Researcher: The target is a bacterial anticodon-binding domain-containing protein, possibly just one domain of it: MEGETRVVLRFKPSLAPIKAAVLPLVKKDGMPDIAHRIYDELRGRFTMFYDDGGSIGRRYRRQDEAGTPFAITVDGQTTQDGTVTVRHRDTLAQDRVDAGALAAYLTERLEG

The starting design is an 83-residue minibinder: DEEQIKLLKEALKRAGYSEKEIDELLKKSGSATELMKAVAKSKFKTVKQARFQRMAKFYARNKSKIDKRNAKAFLKNLVKAFQ

How does it sit?

Modeller: Every structure and outcome here is computed, not measured. Binder helix 4 lays R51, R54, M55 and F58 across a largely nonpolar surface that includes target V7, L9, F11, P17, I18 and F49. From helix 5, F74 meets target P17 and I18, while N70 and N77 make hydrogen bonds. In the loop between, D67 forms a salt bridge with target R43.

Researcher: With that binder as the baseline, what does L78->V do?

Modeller: Predicted binding is about the same, so the baseline stays. Valine in helix 5 rests against target P17, which leucine only grazes, but binder N70 loses its hydrogen bonds and A73 its packing.

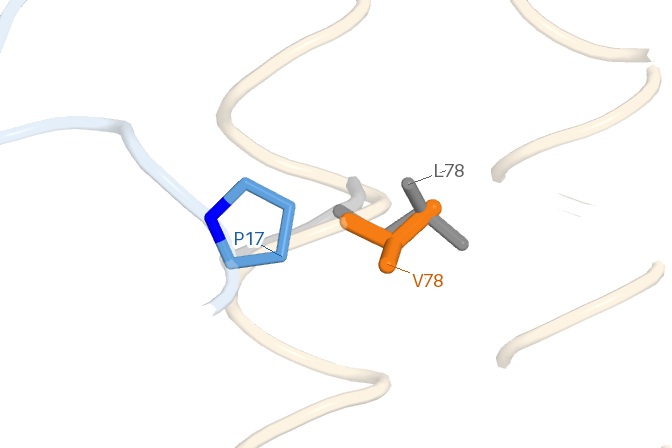
L78->V is shown beside target P17, with the old side chain gray, the new one orange and the target blue. Here and below, any dashes link polar atoms that lie close in one sampled model; the text goes by what most predictions agree on, which may be fewer bonds.

Researcher: And M55->L + R69->Q?

Modeller: This is predicted to bind better and becomes the baseline. Leucine keeps methionine's contacts with target L9, F11, P17 and A66, while glutamine, in helix 5, removes a positive charge near target R43. A less flexible side chain or reduced repulsion could help, but the trial cannot separate them.

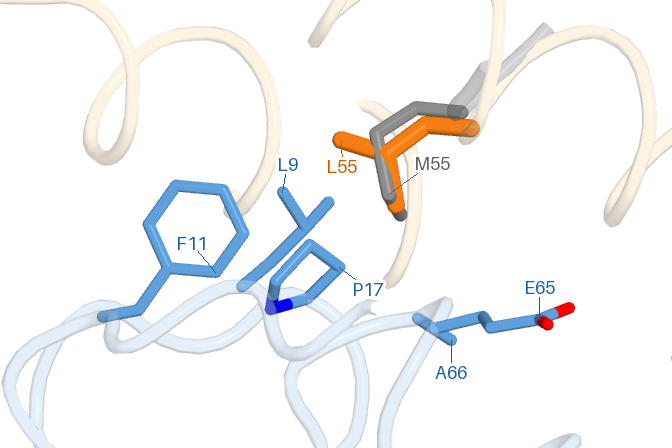
M55->L is shown among target L9, F11, P17, E65 and A66.

Researcher: What about D67->L in the loop?

Modeller: It is computed to be roughly neutral and is not kept. The salt bridge to target R43 disappears, as does binder N70's hydrogen bond to the target M48 backbone, suggesting that neither is essential.

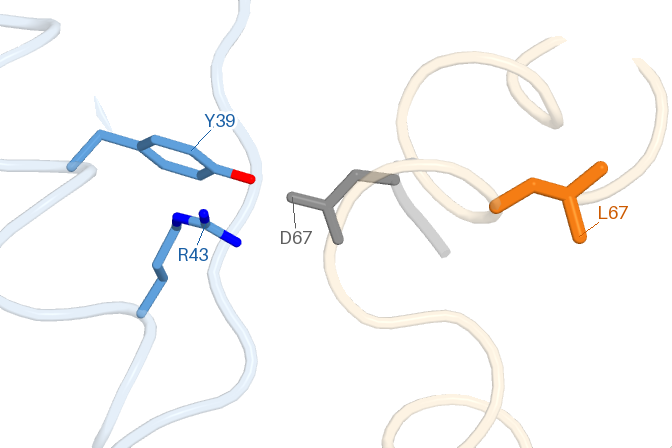
D67->L appears with target Y39 and R43.

Researcher: How does A73->I + N77->M + K80->R + F82->A fare?

Modeller: Predicted binding is far weaker, and the binder cannot be placed reliably. Methionine cannot reproduce N77's hydrogen bonds to target T47 and the P17 backbone, and alanine lacks F82's ring against target F11. Either could matter, as could the changes at position 73, against target T47, and 80, near target L15.

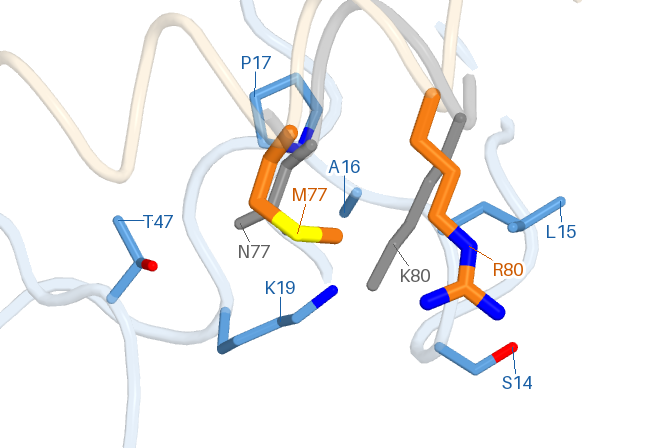
N77->M and K80->R are drawn near target L15, A16, P17 and T47.

Researcher: What happens with N70->T in helix 5?

Modeller: It gives a predicted gain and is carried forward. Asparagine hydrogen-bonds to target Y39 and the M48 backbone. Threonine bonds to target R43 instead, and binder Q69 gains a bond to that arginine's backbone. The shorter polar side chain may let this end of the helix settle against it.

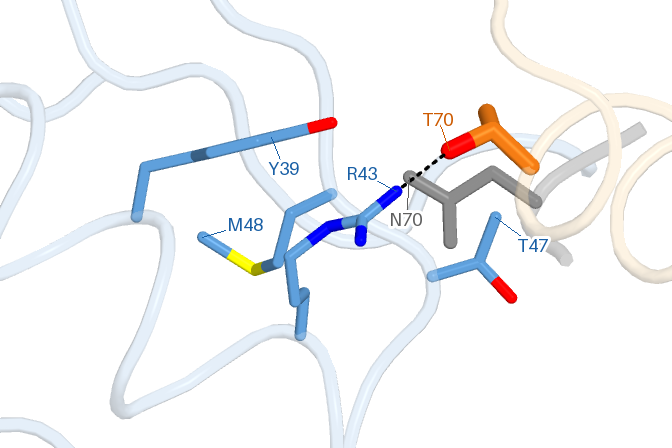
N70->T is shown with target Y39, R43, T47 and M48.

Researcher: And F58->M + K65->Y + F74->Y + L78->D?

Modeller: That is a large predicted loss, with no dependable binding arrangement. In the baseline, F58 and K65 lie against target F49, and F74 and L78 against target P17. Removing a ring and bringing a hydroxyl and a charge to this nonpolar surface plausibly spoils the packing, though no single substitution can be blamed.

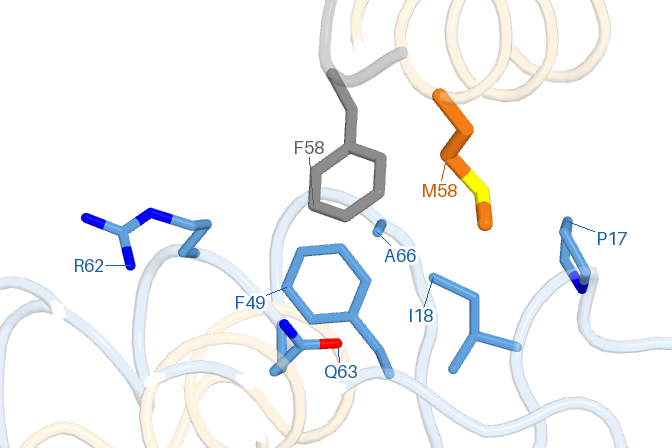
F58->M is laid onto the earlier design's pose beside target I18, F49, R62 and A66.

Researcher: What does R54->T do in helix 4?

Modeller: It is predicted to bind worse. Arginine lies across target V7 and L9, probably using its long hydrocarbon stem. Threonine keeps target L9 and picks up E65, but gives up V7.

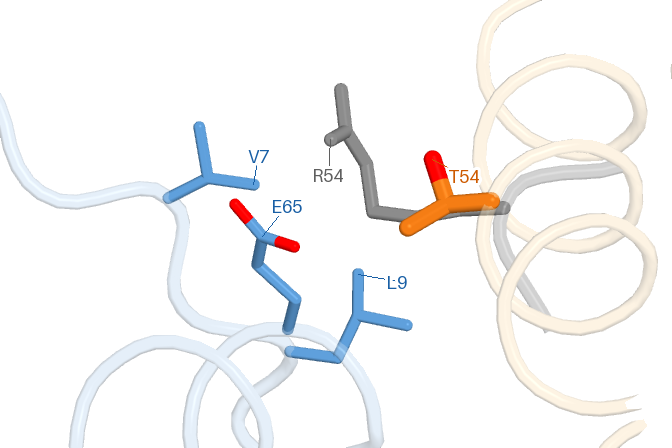
R54->T appears beside target V7, L9 and E65.

Researcher: And R54->H?

Modeller: It is computed to be unfavorable. Histidine holds target V7 but loses L9, which suggests that covering both matters.

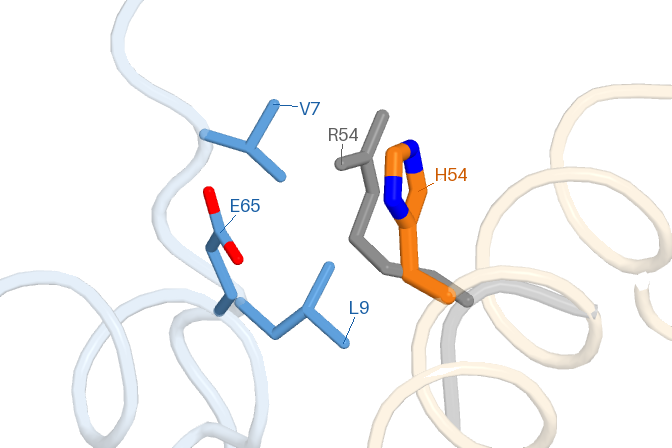
R54->H is drawn with target V7, L9 and E65.

Researcher: What about F44->Y + R51->Q + R54->A + L55->M?

Modeller: Predicted binding is much weaker, and the binder's placement is uncertain. Loop residue F44 has no lasting target contact, but R51, R54 and L55 all meet target L9. Shortening both arginines may strip packing there, although their effect is not isolated.

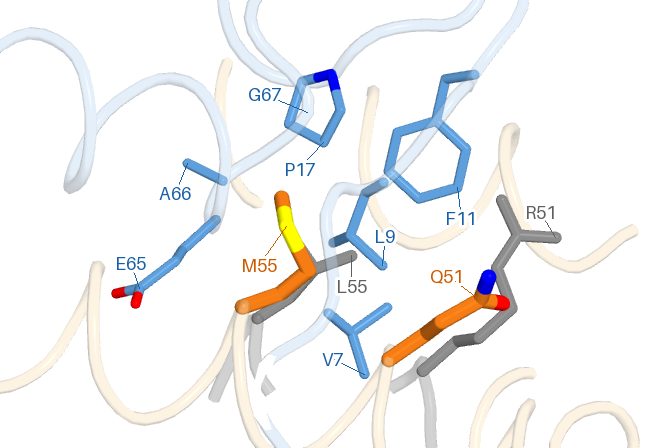
L55->M and R51->Q are shown near target V7, L9, F11, P17 and A66.

Researcher: How does K68->P fare?

Modeller: It brings a predicted loss. Neither side chain consistently touches the target, but proline constrains the backbone and may shift the start of helix 5. Binder T70 loses its hydrogen bond to target R43, and a new one from binder D67 to target Y39 apparently does not compensate.

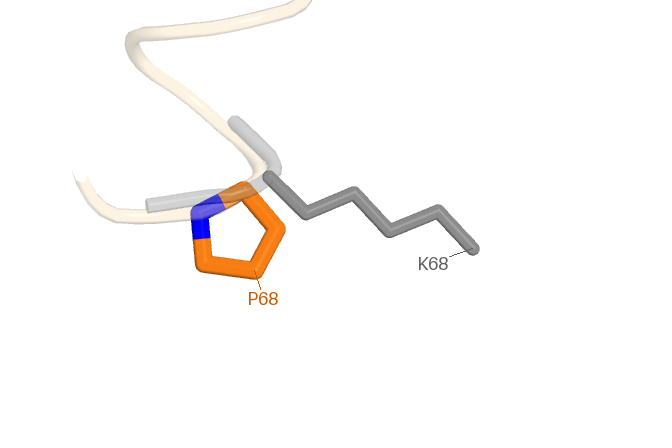
K68->P is shown with no target residue close enough to draw.

Researcher: And R54->V + Q69->Y + T70->W + F74->I?

Modeller: This is predicted to bind far worse. Valine covers target V7, L9 and E65, but tyrosine forfeits Q69's hydrogen bonds to target R43. Tryptophan bonds to that arginine's backbone and spreads onto target F46 and T47, while isoleucine trades target I18 for T47. Binder L55 leaves target P17 and binder A73 leaves target T47, so the combination may disturb how both helices sit.

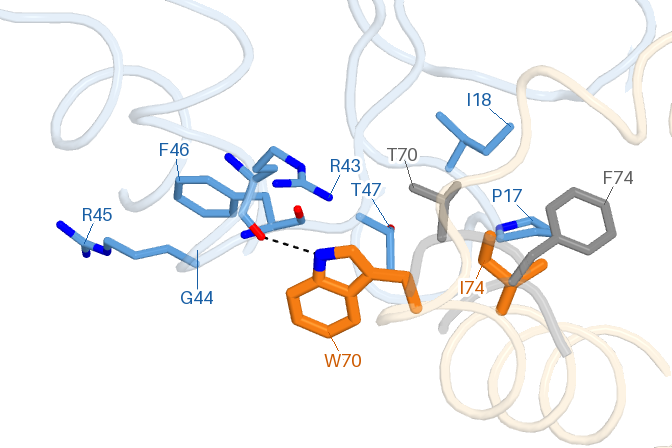
T70->W and F74->I appear with target P17, I18, R43, F46 and T47.

Researcher: What happens with R54->I?

Modeller: It is computed to be strongly unfavorable. Like threonine, isoleucine meets target L9 and E65 but loses V7, so hydrophobicity alone seems insufficient. The contacts do not explain why this loss is larger.

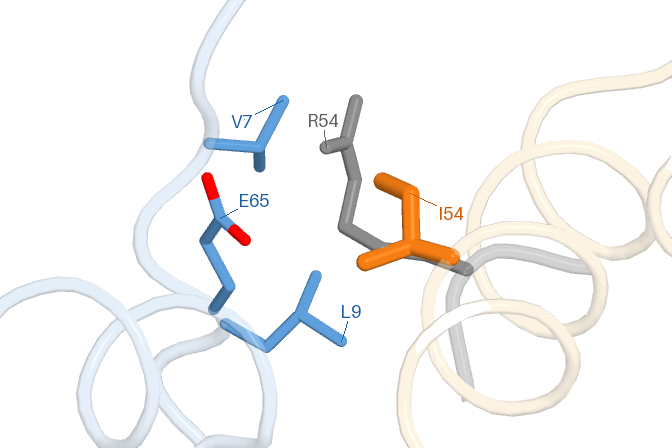
R54->I is shown beside target V7, L9 and E65.

Researcher: What about Q69->R + F82->L?

Modeller: Predicted binding is weaker. Arginine keeps the backbone hydrogen bond to target R43 but brings two positive charges together. At the binder's tail, leucine loses the ring's contact with target F11, and binder L78 comes off target P17. Either substitution could be responsible.

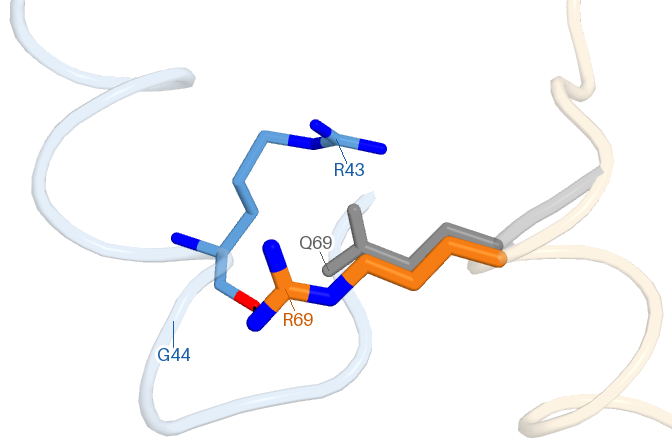
Q69->R is drawn with target R43 and G44.

Researcher: And N62->M in helix 4?

Modeller: It is predicted to bind worse. Methionine keeps the contact with target F49 and adds target R62, but binder K65 loses its hold on F49. The longer side chain may be displacing a useful neighbor.

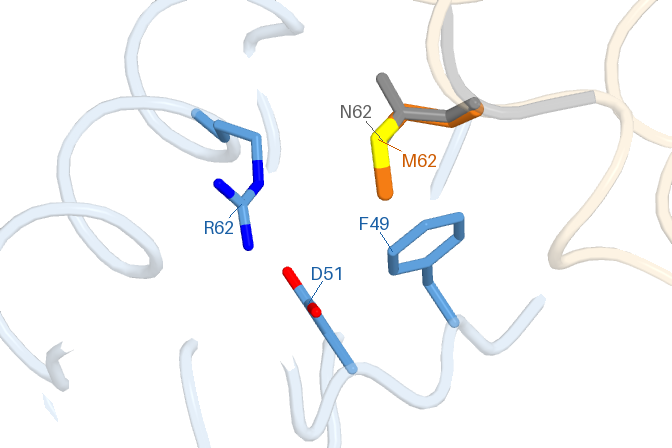
N62->M appears with target F49, D51 and R62.

Researcher: How does Q4->D + V47->E + R54->W + I66->F fare?

Modeller: Predicted binding is stronger, and all four substitutions enter the baseline. Tryptophan's broad ring covers target V7 and L9 and adds E65. Phenylalanine replaces isoleucine against target F49, and binder F58 gains contact with target Q63. Binder D4 and E47, in helices 1 and 4, stay off the interface. Aromatic packing is a plausible cause, but no substitution can be credited alone.

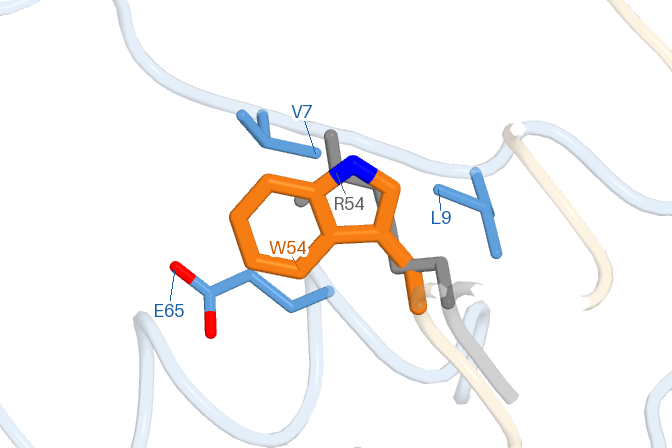
R54->W is shown with target V7, L9 and E65.

Researcher: What does K63->L do?

Modeller: Predicted binding is essentially unchanged, and lysine stays. Neither side chain at this helix 4 position engages the target steadily.

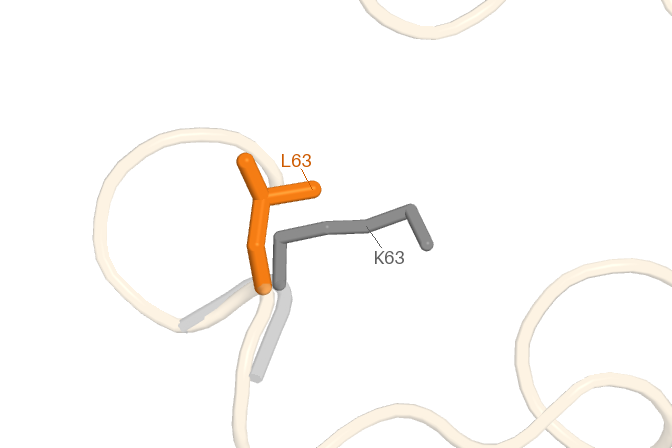
K63->L is drawn without any nearby target residue.

Researcher: And L55->A + Q69->Y?

Modeller: The predicted loss is large. Leucine sits among target L9, F11, P17 and A66, whereas alanine only brushes L9, probably leaving a gap. Tyrosine loses the backbone hydrogen bond to target R43. Binder F58, K65 and T70 also shed contacts, although D67 gains a bond to target Y39. Both substitutions may contribute.

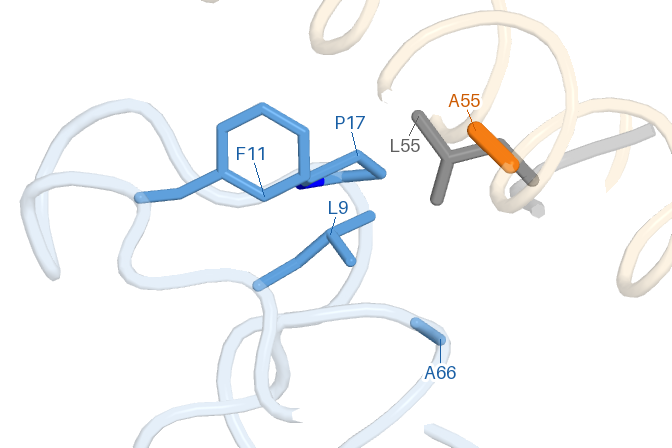
L55->A appears among target L9, F11, P17 and A66.

Researcher: What about F58->H + F74->L + N77->I + K80->G?

Modeller: It is predicted to bind far worse, with no trustworthy geometry to inspect. The phenylalanines against target I18 give way to a more polar ring and a smaller side chain. Isoleucine cannot make N77's hydrogen bonds, and glycine may loosen helix 5. Their separate costs are unknown.

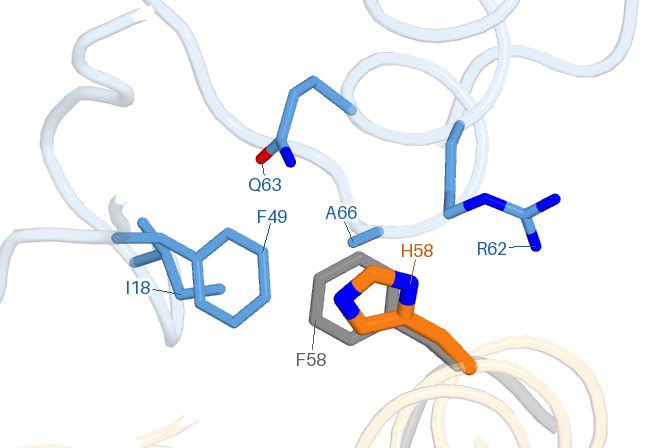
F58->H is laid onto the earlier design's pose among target I18, F49, R62, Q63 and A66.

Researcher: Which design is best overall?

Modeller: The one carrying Q4->D + V47->E + R54->W + M55->L + I66->F + R69->Q + N70->T. It has a confidently modelled interface and is predicted to bind far better than the start: DEEDIKLLKEALKRAGYSEKEIDELLKKSGSATELMKAVAKSKFKTEKQARFQWLAKFYARNKSKFDKQTAKAFLKNLVKAFQ

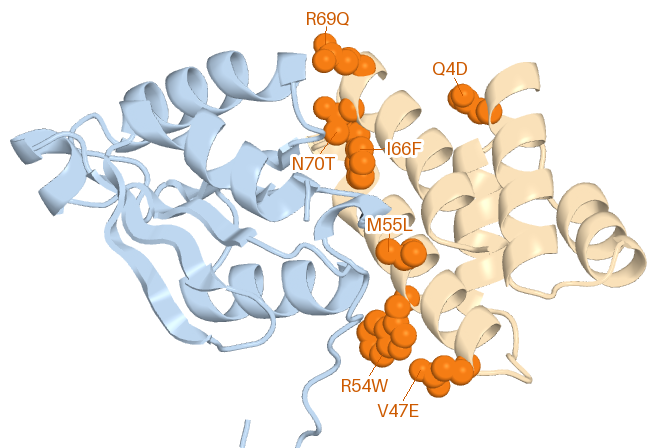
The whole complex shows the target in pale blue and the binder in pale orange, with side chains that differ from the start as orange spheres.

Researcher: What does this target want from a binder?

Modeller: The predictions favor broad nonpolar packing with hydrogen bonds alongside. On helix 4, that means a long or broad side chain at 54 spanning target V7 and L9, leucine at 55 against target F11 and P17, and phenylalanine at 58 against target I18 and F49. Binder F66, F74, L78 and F82 extend that surface. The favored polar residues are uncharged: Q69 and T70 bond to target R43, T70 also reaching target Y39 in the best design, and N77 bonds to target T47 and the P17 backbone.

Single substitutions argue against threonine, histidine or isoleucine at binder position 54, methionine at 62 and proline at 68. Less certainly, because the changes come in groups, the predictions disfavor shrinking the nonpolar contact residues or making them polar, removing N77's hydrogen bonds, and placing positive charge beside target R43.